Sequence changes in a minibinder against a helix-turn-helix transcriptional regulator

The target is a helix-turn-helix transcriptional regulator from Bacillales: MAQAKKVVEQAETRLTSKELQDAEDAYCSIENALDIIGGKWSFLILRELYEGPQRFNELRRRLHGISPKSLTDALRHLEANGVVERRVFATVPVTVEYSVTNKGHAFHAVLKAMKKWGKEWA

The starting binder, which serves as the first reference: GPRTRRRMREIAEEHARRLDAIYEEGKREGLSLKTVRQLMAGVMGDAIIAMLAVRMANDGTAEDAEEFYRLRGRLKRRMERLLEEYAQ

A model of the two together, with the target as the first chain:
């Protein structure tokens, strides 16, 4: 596990104005991403949906302890940000499935890299 | 898990100290508010990345996510208070 000390210990050289601006831009970008996938359940929902499309009750079963309201709210949030899409099928009863969009899949590569990095260095 | 949450708390504590140190060094060296803000933003980004990496390496739970956002919120509020005081 990489320790946070390693990151800090690599730090000290004098930073240029460009490096300072880059750090602030990176932080702002990270915060924006957290807003899109933020909250207790959004990331966990995405993690399940990366496995494939799922119905509401399938997600509820896999996400132990989530209330229907919390799941509804989180899915609406992810849908509003274009990360998850909701599809309705004309079956009896009607079938609703949630799946990851192209935007959501682009984010998946980032999460995989972060998991690998975390196992090696965090 | 409890180990994941413990590690995230350690990371948050380490980076809180870094925020404090930037404030003190900024006052000592006469750094502009802009420079101090940018240095603190770097610390915040590092903390968030480190805590997220721990979550992802250990298949974090809903409880781990909850703790992550609590710790991130505390760090952010600390940074905001330090920057407000620095601007005076």
């Amino acid at each position: 596990m990489a320790q946070a000390k390693k990151v800090v210990e690599q730090a000290e050289t004098r930073l240029t104005s460009k490096e300072l601006q880059d750090a602030e831009d990176a932080y702002c970008s990270i915060e924006n991403a957290l807003d899109i996938i933020g909250g207790k359940w959004s990331f966990l929902i995405l993690r399940e949906l990366y496995e494939g499309p799922q119905r509401f009750n399938e997600l509820r079963r896999r996400l132990h302890g989530i209330s229907p309201k919390s799941l509804t709210d989180a899915l609406r949030h992810l849908e509003a940000n274009g990360v998850v899409e909701r599809r309705v099928f004309a079956t009896v009863p009607v079938t609703v499935e949630y799946s990851v969009t192209n935007k959501g899949h682009a984010f998946h590569a980032v999460l995989k890299a972060m998991k690998k990095w975390g196992k090696e260095w965090a | 898990g409890p180990r994941t949450r413990r590690r995230m708390r350690e990371i948050a504590e380490e980076h809180a100290r870094r925020l404090d140190a930037i404030y003190e060094e900024g006052k000592r060296e006469g750094l502009s508010l802009k420079t101090v803000r940018q240095l603190m933003a770097g610390v915040m980004g590092d903390a968030i990345i480190a805590m997220l990496a721990v979550r992802m390496a250990n298949d974090g739970t809903a409880e781990d996510a909850e703790e992550f956002y609590r710790l991130r919120g505390r760090l952010k509020r600390r940074m905001e208070r330090l920057l407000e005081e620095y601007a005076q």

Every structure and every judgment about binding here comes from computation, not from experiment.

What happens when the binder takes T35E and M56L together? On its second helix, T35 only grazes the target's L20, while M56 nestles among the target's F43, L111, M114 and K115. Predicted affinity falls sharply, and the starting design remains the reference. The binder can no longer be placed reliably, so there are no new contacts to inspect. A shorter, branched leucine may fit this largely nonpolar patch less well than flexible methionine, but T35E could share the blame.

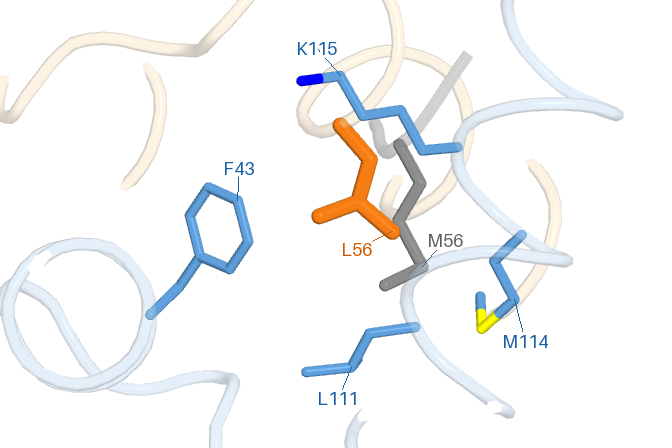
Binder substitution M56L beside target F43, L111, M114 and K115, with the old side chain gray, the new one orange and target residues blue. In every panel, a dashed line is a polar contact in that particular model; the text counts only contacts that most of the models share.

How does the binder fare with G45A and Y69F? G45 lies just within reach of the target's Y27 and I30, and Y69, on the third helix, rests on the target's loop at G38 and G39. The modelled interaction gets stronger, and this design becomes the reference. A45 now meets target Y27, F69 adds target L34 to the loop contacts, and binder R55 gains contact with target F43. Alanine may fill a small gap and steady the helix, while phenylalanine may suit the nonpolar surroundings, though their contributions cannot be separated.

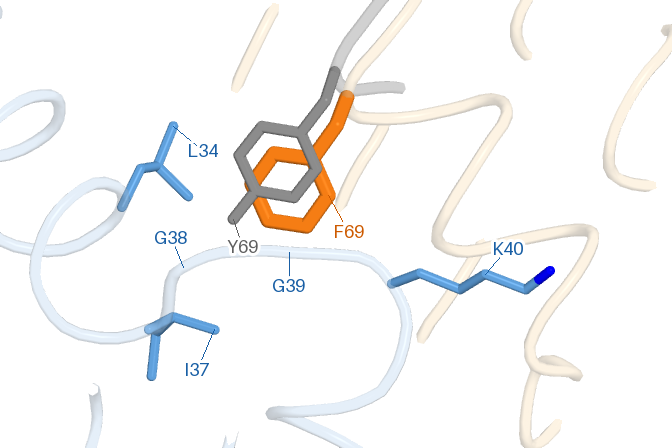
Binder substitution Y69F with target L34, I37, G38, G39 and K40.

What does E66Y do on its own? The binder's E66 lies against the target's K40 and forms a salt bridge with it. The substitution is predicted to impair binding severely and is dropped. No dependable model of the complex emerges. Tyrosine cannot supply a negative charge to pair with lysine, which suggests that this salt bridge is an important anchor.

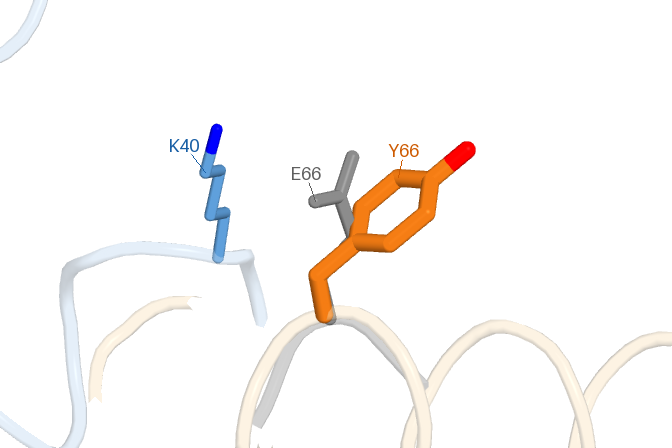
Binder substitution E66Y next to target K40.

What follows from pairing E29L with A41T? E29, on the binder's first helix, brushes the target's E12, and A41, on the second, sits against the target's E24 and Y27. The modelled interaction gets much weaker, so the reference stands. The binder's placement is too uncertain to show why. Threonine branches close to the backbone and favors helices less than alanine does, which could matter here, as could exchanging a charged residue for leucine at 29.

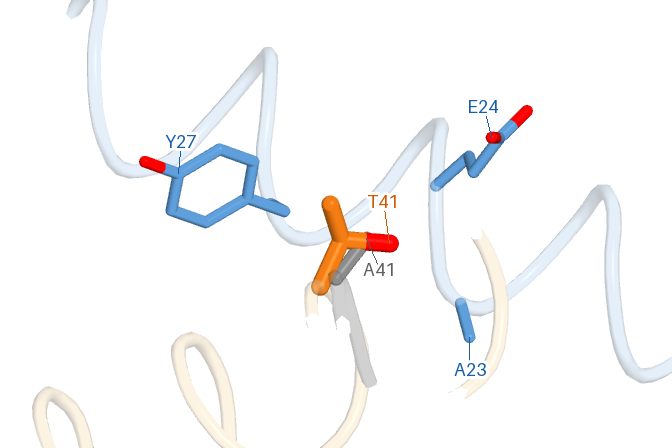
Binder substitution A41T with target A23, E24 and Y27.

How does L39K affect the complex? L39, on the binder's second helix, makes a hydrophobic contact with the target's L20. Predicted affinity falls, and the reference keeps its leucine. K39 forms a hydrogen bond to the backbone of target T13 in place of the L20 contact. In this particular design, that exchange appears unfavorable.

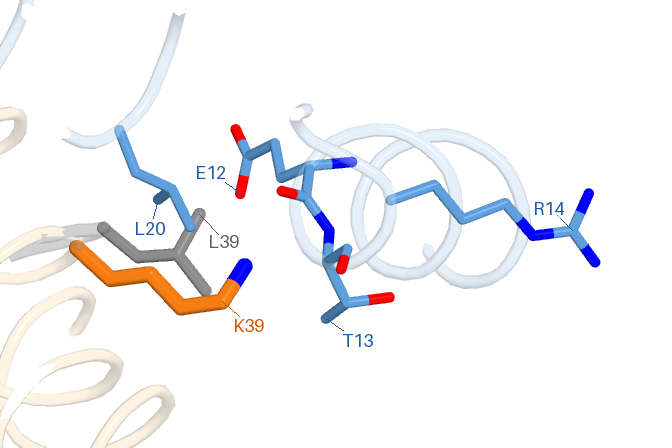
Binder substitution L39K with target E12, T13, R14 and L20.

What comes of introducing R55F and M79Y? The binder's R55 leans on the target's F43, and its M79 on the target's Y27. The pair is predicted to improve binding, and both are carried into a new reference. Each new ring keeps its predecessor's partner, and binder F68 also reaches target F43. Aromatic side chains plausibly fit well against these aromatic target residues, although either substitution could account for the gain.

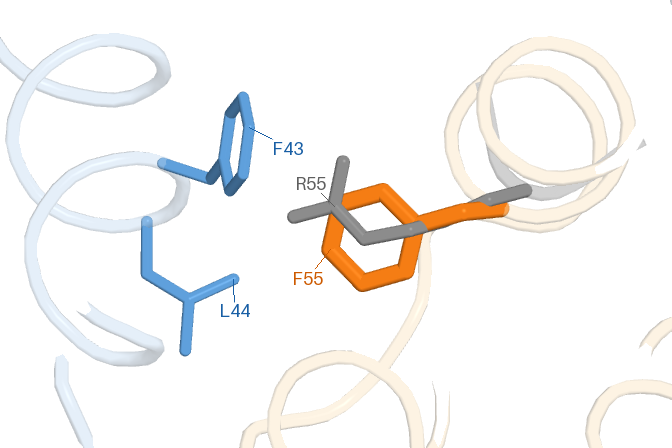
Binder substitution R55F beside target F43 and L44.

Do A41M and F69L shift the prediction? The binder's A41 touches the target's E24 and Y27, while F69 now spans the target's G38, G39, K40 and F43. Predicted affinity stays about the same, and neither is adopted. M41 keeps both partners, L69 holds only target G39 and K40, and binder Q38 loses its hydrogen bond to target Q21. Position 41 seems to have room for a flexible chain, and a smaller hydrophobic residue may suffice at 69, unless opposing effects cancel.

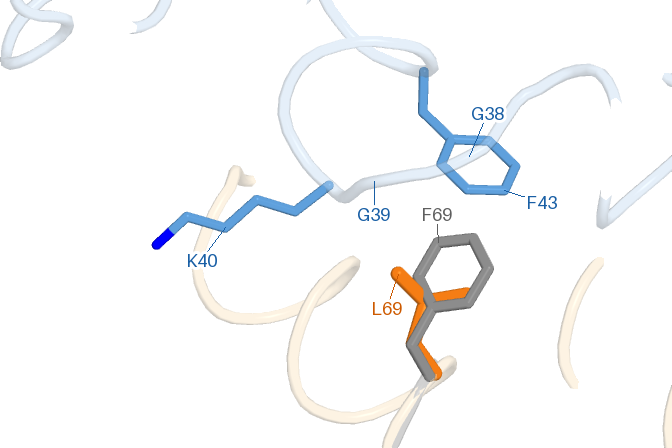
Binder substitution F69L with target G38, G39, K40 and F43.

What about M44V together with F69Q? The binder's M44 rests against the target's Y27, and F69 covers the target's G38 to K40 loop and F43. This combination is predicted to weaken binding and is set aside. V44 still meets target Y27, but Q69 contacts only target G38, hydrogen bonding to its backbone. Binder I48 loses target Y27 and L34, and binder A62 takes over from A65 against target K40. Thinner hydrophobic packing is a likely cause, and both substitutions could contribute.

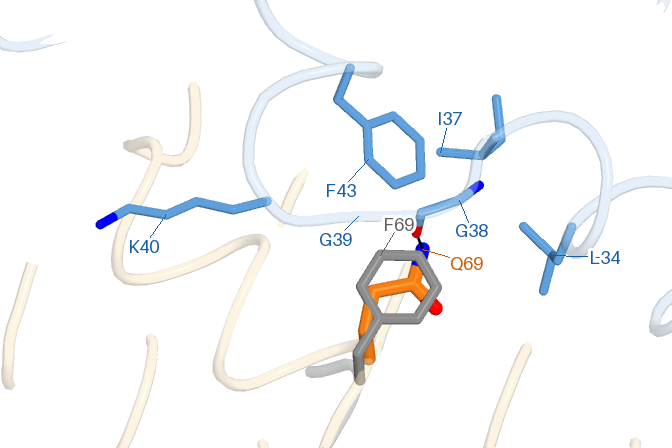
Binder substitution F69Q with target L34, I37, G38, G39, K40 and F43.

Where do A62Y and R72H lead? On the binder's third helix, A62 touches the target's W41, while R72 lies on the target's L34 and forms salt bridges with its E31 and D35. The modelled interaction is essentially unchanged, and the reference is retained. Y62 reaches target K40, W41 and L44. H72 keeps target L34 but trades the salt bridges for a hydrogen bond to E31. Elsewhere, binder K76 settles against target E31, and binder F68 leaves target F43. Added packing may offset the lost charge pairing.

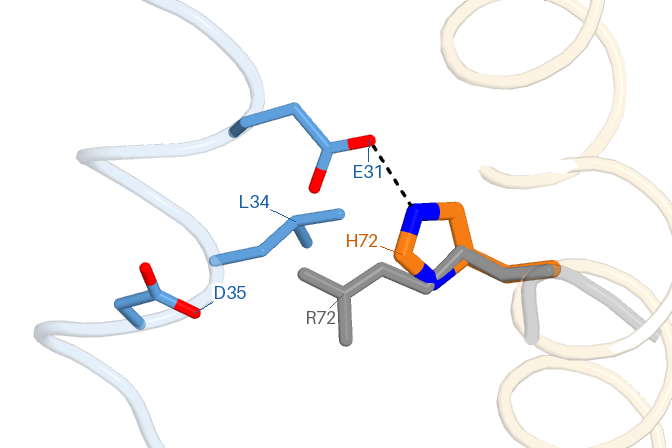
Binder substitution R72H with target E31, L34 and D35.

What is the effect of Q38K with A57S? The binder's Q38 lies against the target's L20 and E24 and hydrogen bonds to its Q21 and E24. Binder A57 sits by target G118 and K119. Predicted affinity hardly moves, so the pair is not kept. K38 contacts target L20, Q21 and E24 and preserves the hydrogen bond to Q21. S57 retains only target G118, and binder F68 loses target F43. Lysine, being long and polar, seems able to do much of glutamine's job.

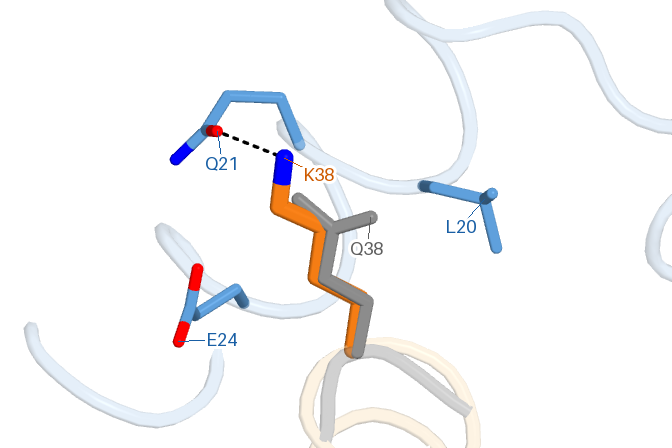
Binder substitution Q38K with target L20, Q21 and E24.

How does the design respond to Q38L and L52M? The binder's Q38 supplies hydrogen bonds to the target's Q21 and E24, and L52 tucks against the target's F43, L111 and M114. The modelled interaction gets weaker, leaving the reference in place. L38 touches target L20 and E24, but its side chain cannot hydrogen bond, and M52 keeps only target M114. Either the missing polar contacts or the looser hydrophobic fit could explain the decline.

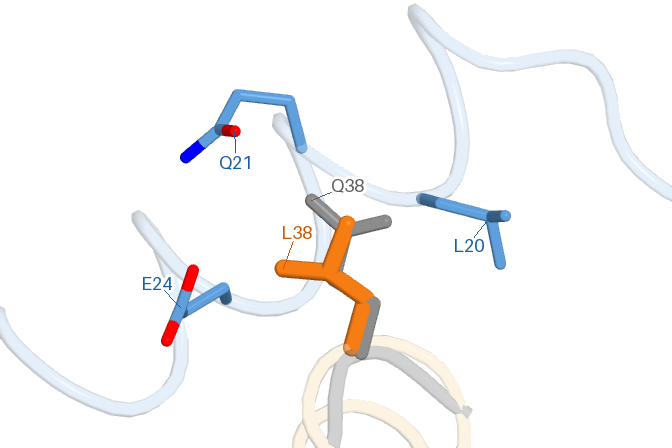
Binder substitution Q38L with target L20, Q21 and E24.

What if Q38N and A41W arrive together? These binder positions lie about a helical turn apart, with Q38 facing the target's L20, Q21 and E24, and A41 its E24 and Y27. Predicted affinity falls steeply, and both are discarded. W41 keeps alanine's partners, but N38 touches only target L20 and makes none of glutamine's hydrogen bonds. Binder R37 loses its salt bridge to target E24, and binder L39 parts from target L20. Asparagine may be too short, and rigid, bulky tryptophan may push its neighbors away from the target.

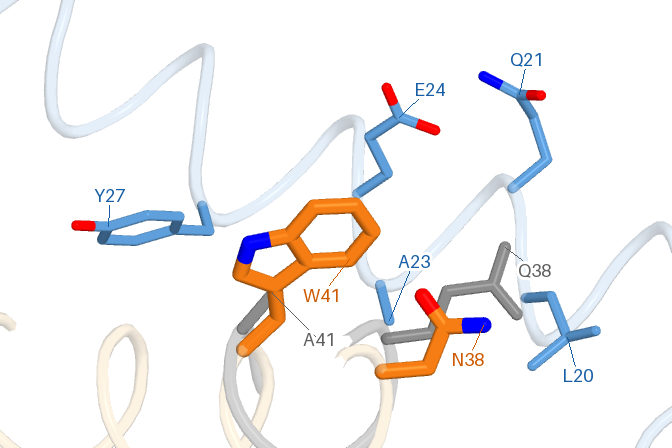
Binder substitutions Q38N and A41W with target L20, Q21, A23, E24 and Y27.

What does the single substitution I48R bring? I48, midway along the binder's second helix, fits against the target's Y27, I30 and L34. The change is predicted to weaken binding greatly and is rejected. R48 contacts target I30, E31 and L34 but not Y27, and it forms a salt bridge with E31 while binder K76 loses its own. The new bridge thus only replaces an existing one, probably at the cost of burying a charge against a hydrophobic surface.

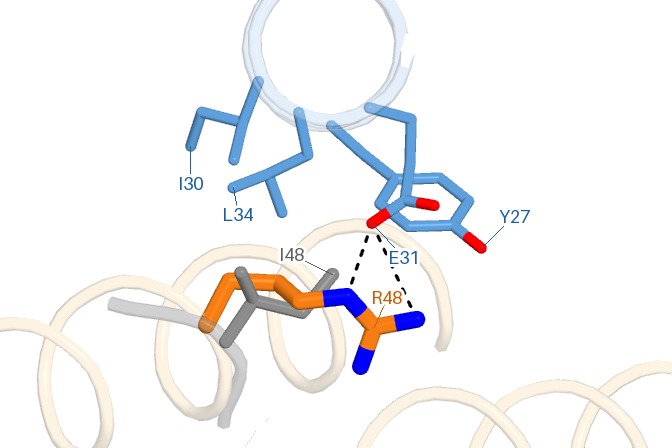
Binder substitution I48R with target Y27, I30, E31 and L34.

How do Q38V and M56Y play out? The binder's Q38 hydrogen bonds to the target's Q21 and E24, and M56 now lies against the target's L111, M114 and K115. The modelled interaction gets far weaker, and the reference holds. V38 touches target L20 and E24 without hydrogen bonds, Y56 gains target F43 but loses M114, and binder L39 slips off target L20. Valine lacks glutamine's reach and polarity, and tyrosine may be the wrong shape for methionine's site, but the loss cannot be assigned to either alone.

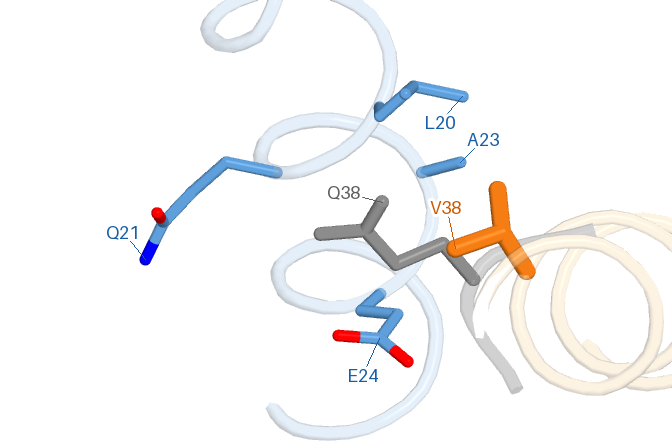
Binder substitution Q38V with target L20, Q21, A23 and E24.

What happens when L52M is paired with K76R? The binder's L52 contacts the target's F43, L111 and M114, and K76 forms a salt bridge with the target's E31. There is little change in predicted affinity, and neither is carried forward. M52 meets target F43 and M114, while R76 preserves the bridge. Both retain the original chemistry, which probably explains the tolerance. This also hints that Q38L was the costlier part of the earlier pairing with L52M.

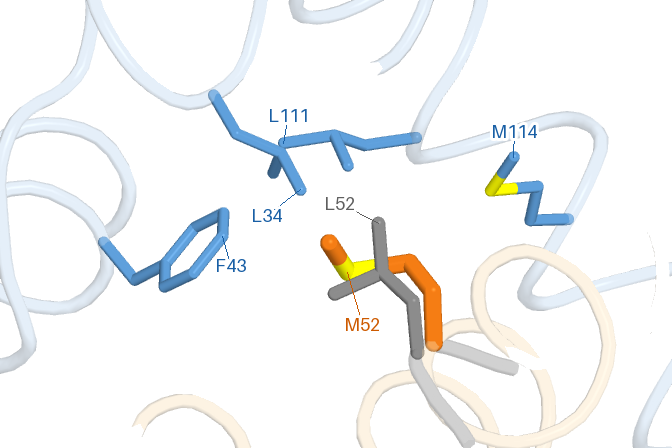
Binder substitution L52M with target L34, F43, L111 and M114.

What does L39K do in a binder that now carries F55 and Y79? As before, L39 rests on the target's L20. This time the substitution is predicted to strengthen binding, and the design becomes the reference. K39 only skims target L20, and binder F68 loses target F43, so the contacts do not explain the gain. The opposite outcomes suggest that a substitution's predicted effect can depend on the rest of the sequence.

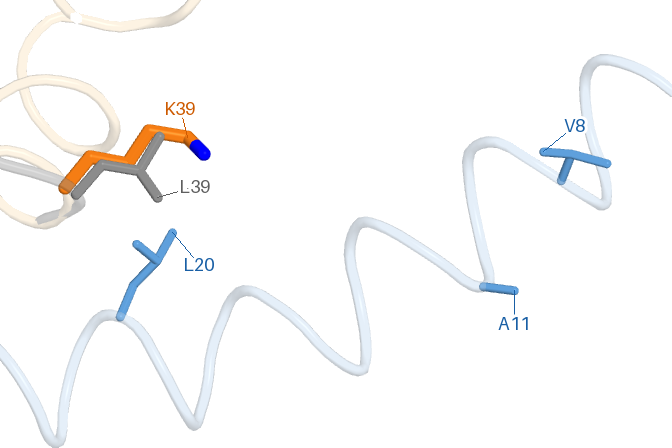
Binder substitution L39K with target V8, A11 and L20.

The best design overall carries L39K, G45A, R55F, Y69F and M79Y. Its interface is modelled with confidence, and its predicted binding is far stronger than that of the starting binder.

Its sequence is: GPRTRRRMREIAEEHARRLDAIYEEGKREGLSLKTVRQKMAGVMADAIIAMLAVFMANDGTAEDAEEFFRLRGRLKRRYERLLEEYAQ

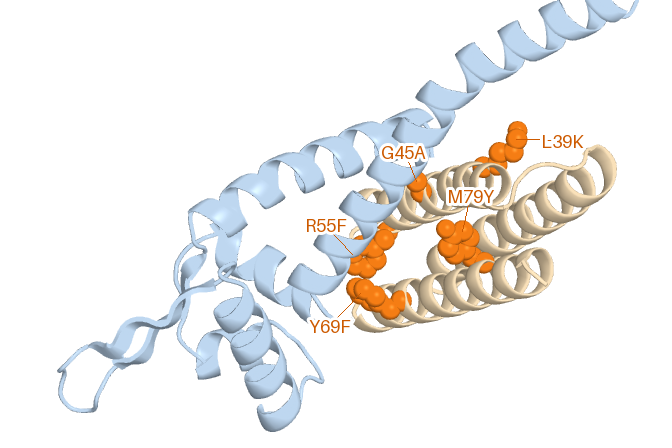
The whole final complex, with the target pale blue, the binder pale orange and side chains that differ from the start as orange spheres.

Against this target, the predictions favor a hydrophobic center with polar contacts around it. Binder M44, A45, I48, I49, F68 and Y79 cover the target's Y27, I30 and L34, with the clearest case for a nonpolar side chain at 48. Binder L52, F55 and M56 cover the patch around target F43, L111 and M114, while F69 lies over the target's G38 to K40 loop. Alanine at 45 with phenylalanine at 69, and aromatic rings at 55 and 79, are supported as pairs.

Among the polar contacts, the predictions favor an acidic residue at binder position 66 facing target K40, and a long hydrogen bonding side chain, glutamine or lysine, at 38 facing target Q21 and E24. The best design also sets binder R37, R72 and K76 against the target's acidic E24, E31 and D35. Lysine at 39 is favored only in the design that already has F55 and Y79.

The predictions argue most directly against arginine at binder position 48 and tyrosine at 66. With less certainty, because these changes come in pairs, they also discourage short or nonpolar residues at 38, threonine or tryptophan at 41, leucine or tyrosine at 56, and valine at 44 together with glutamine at 69.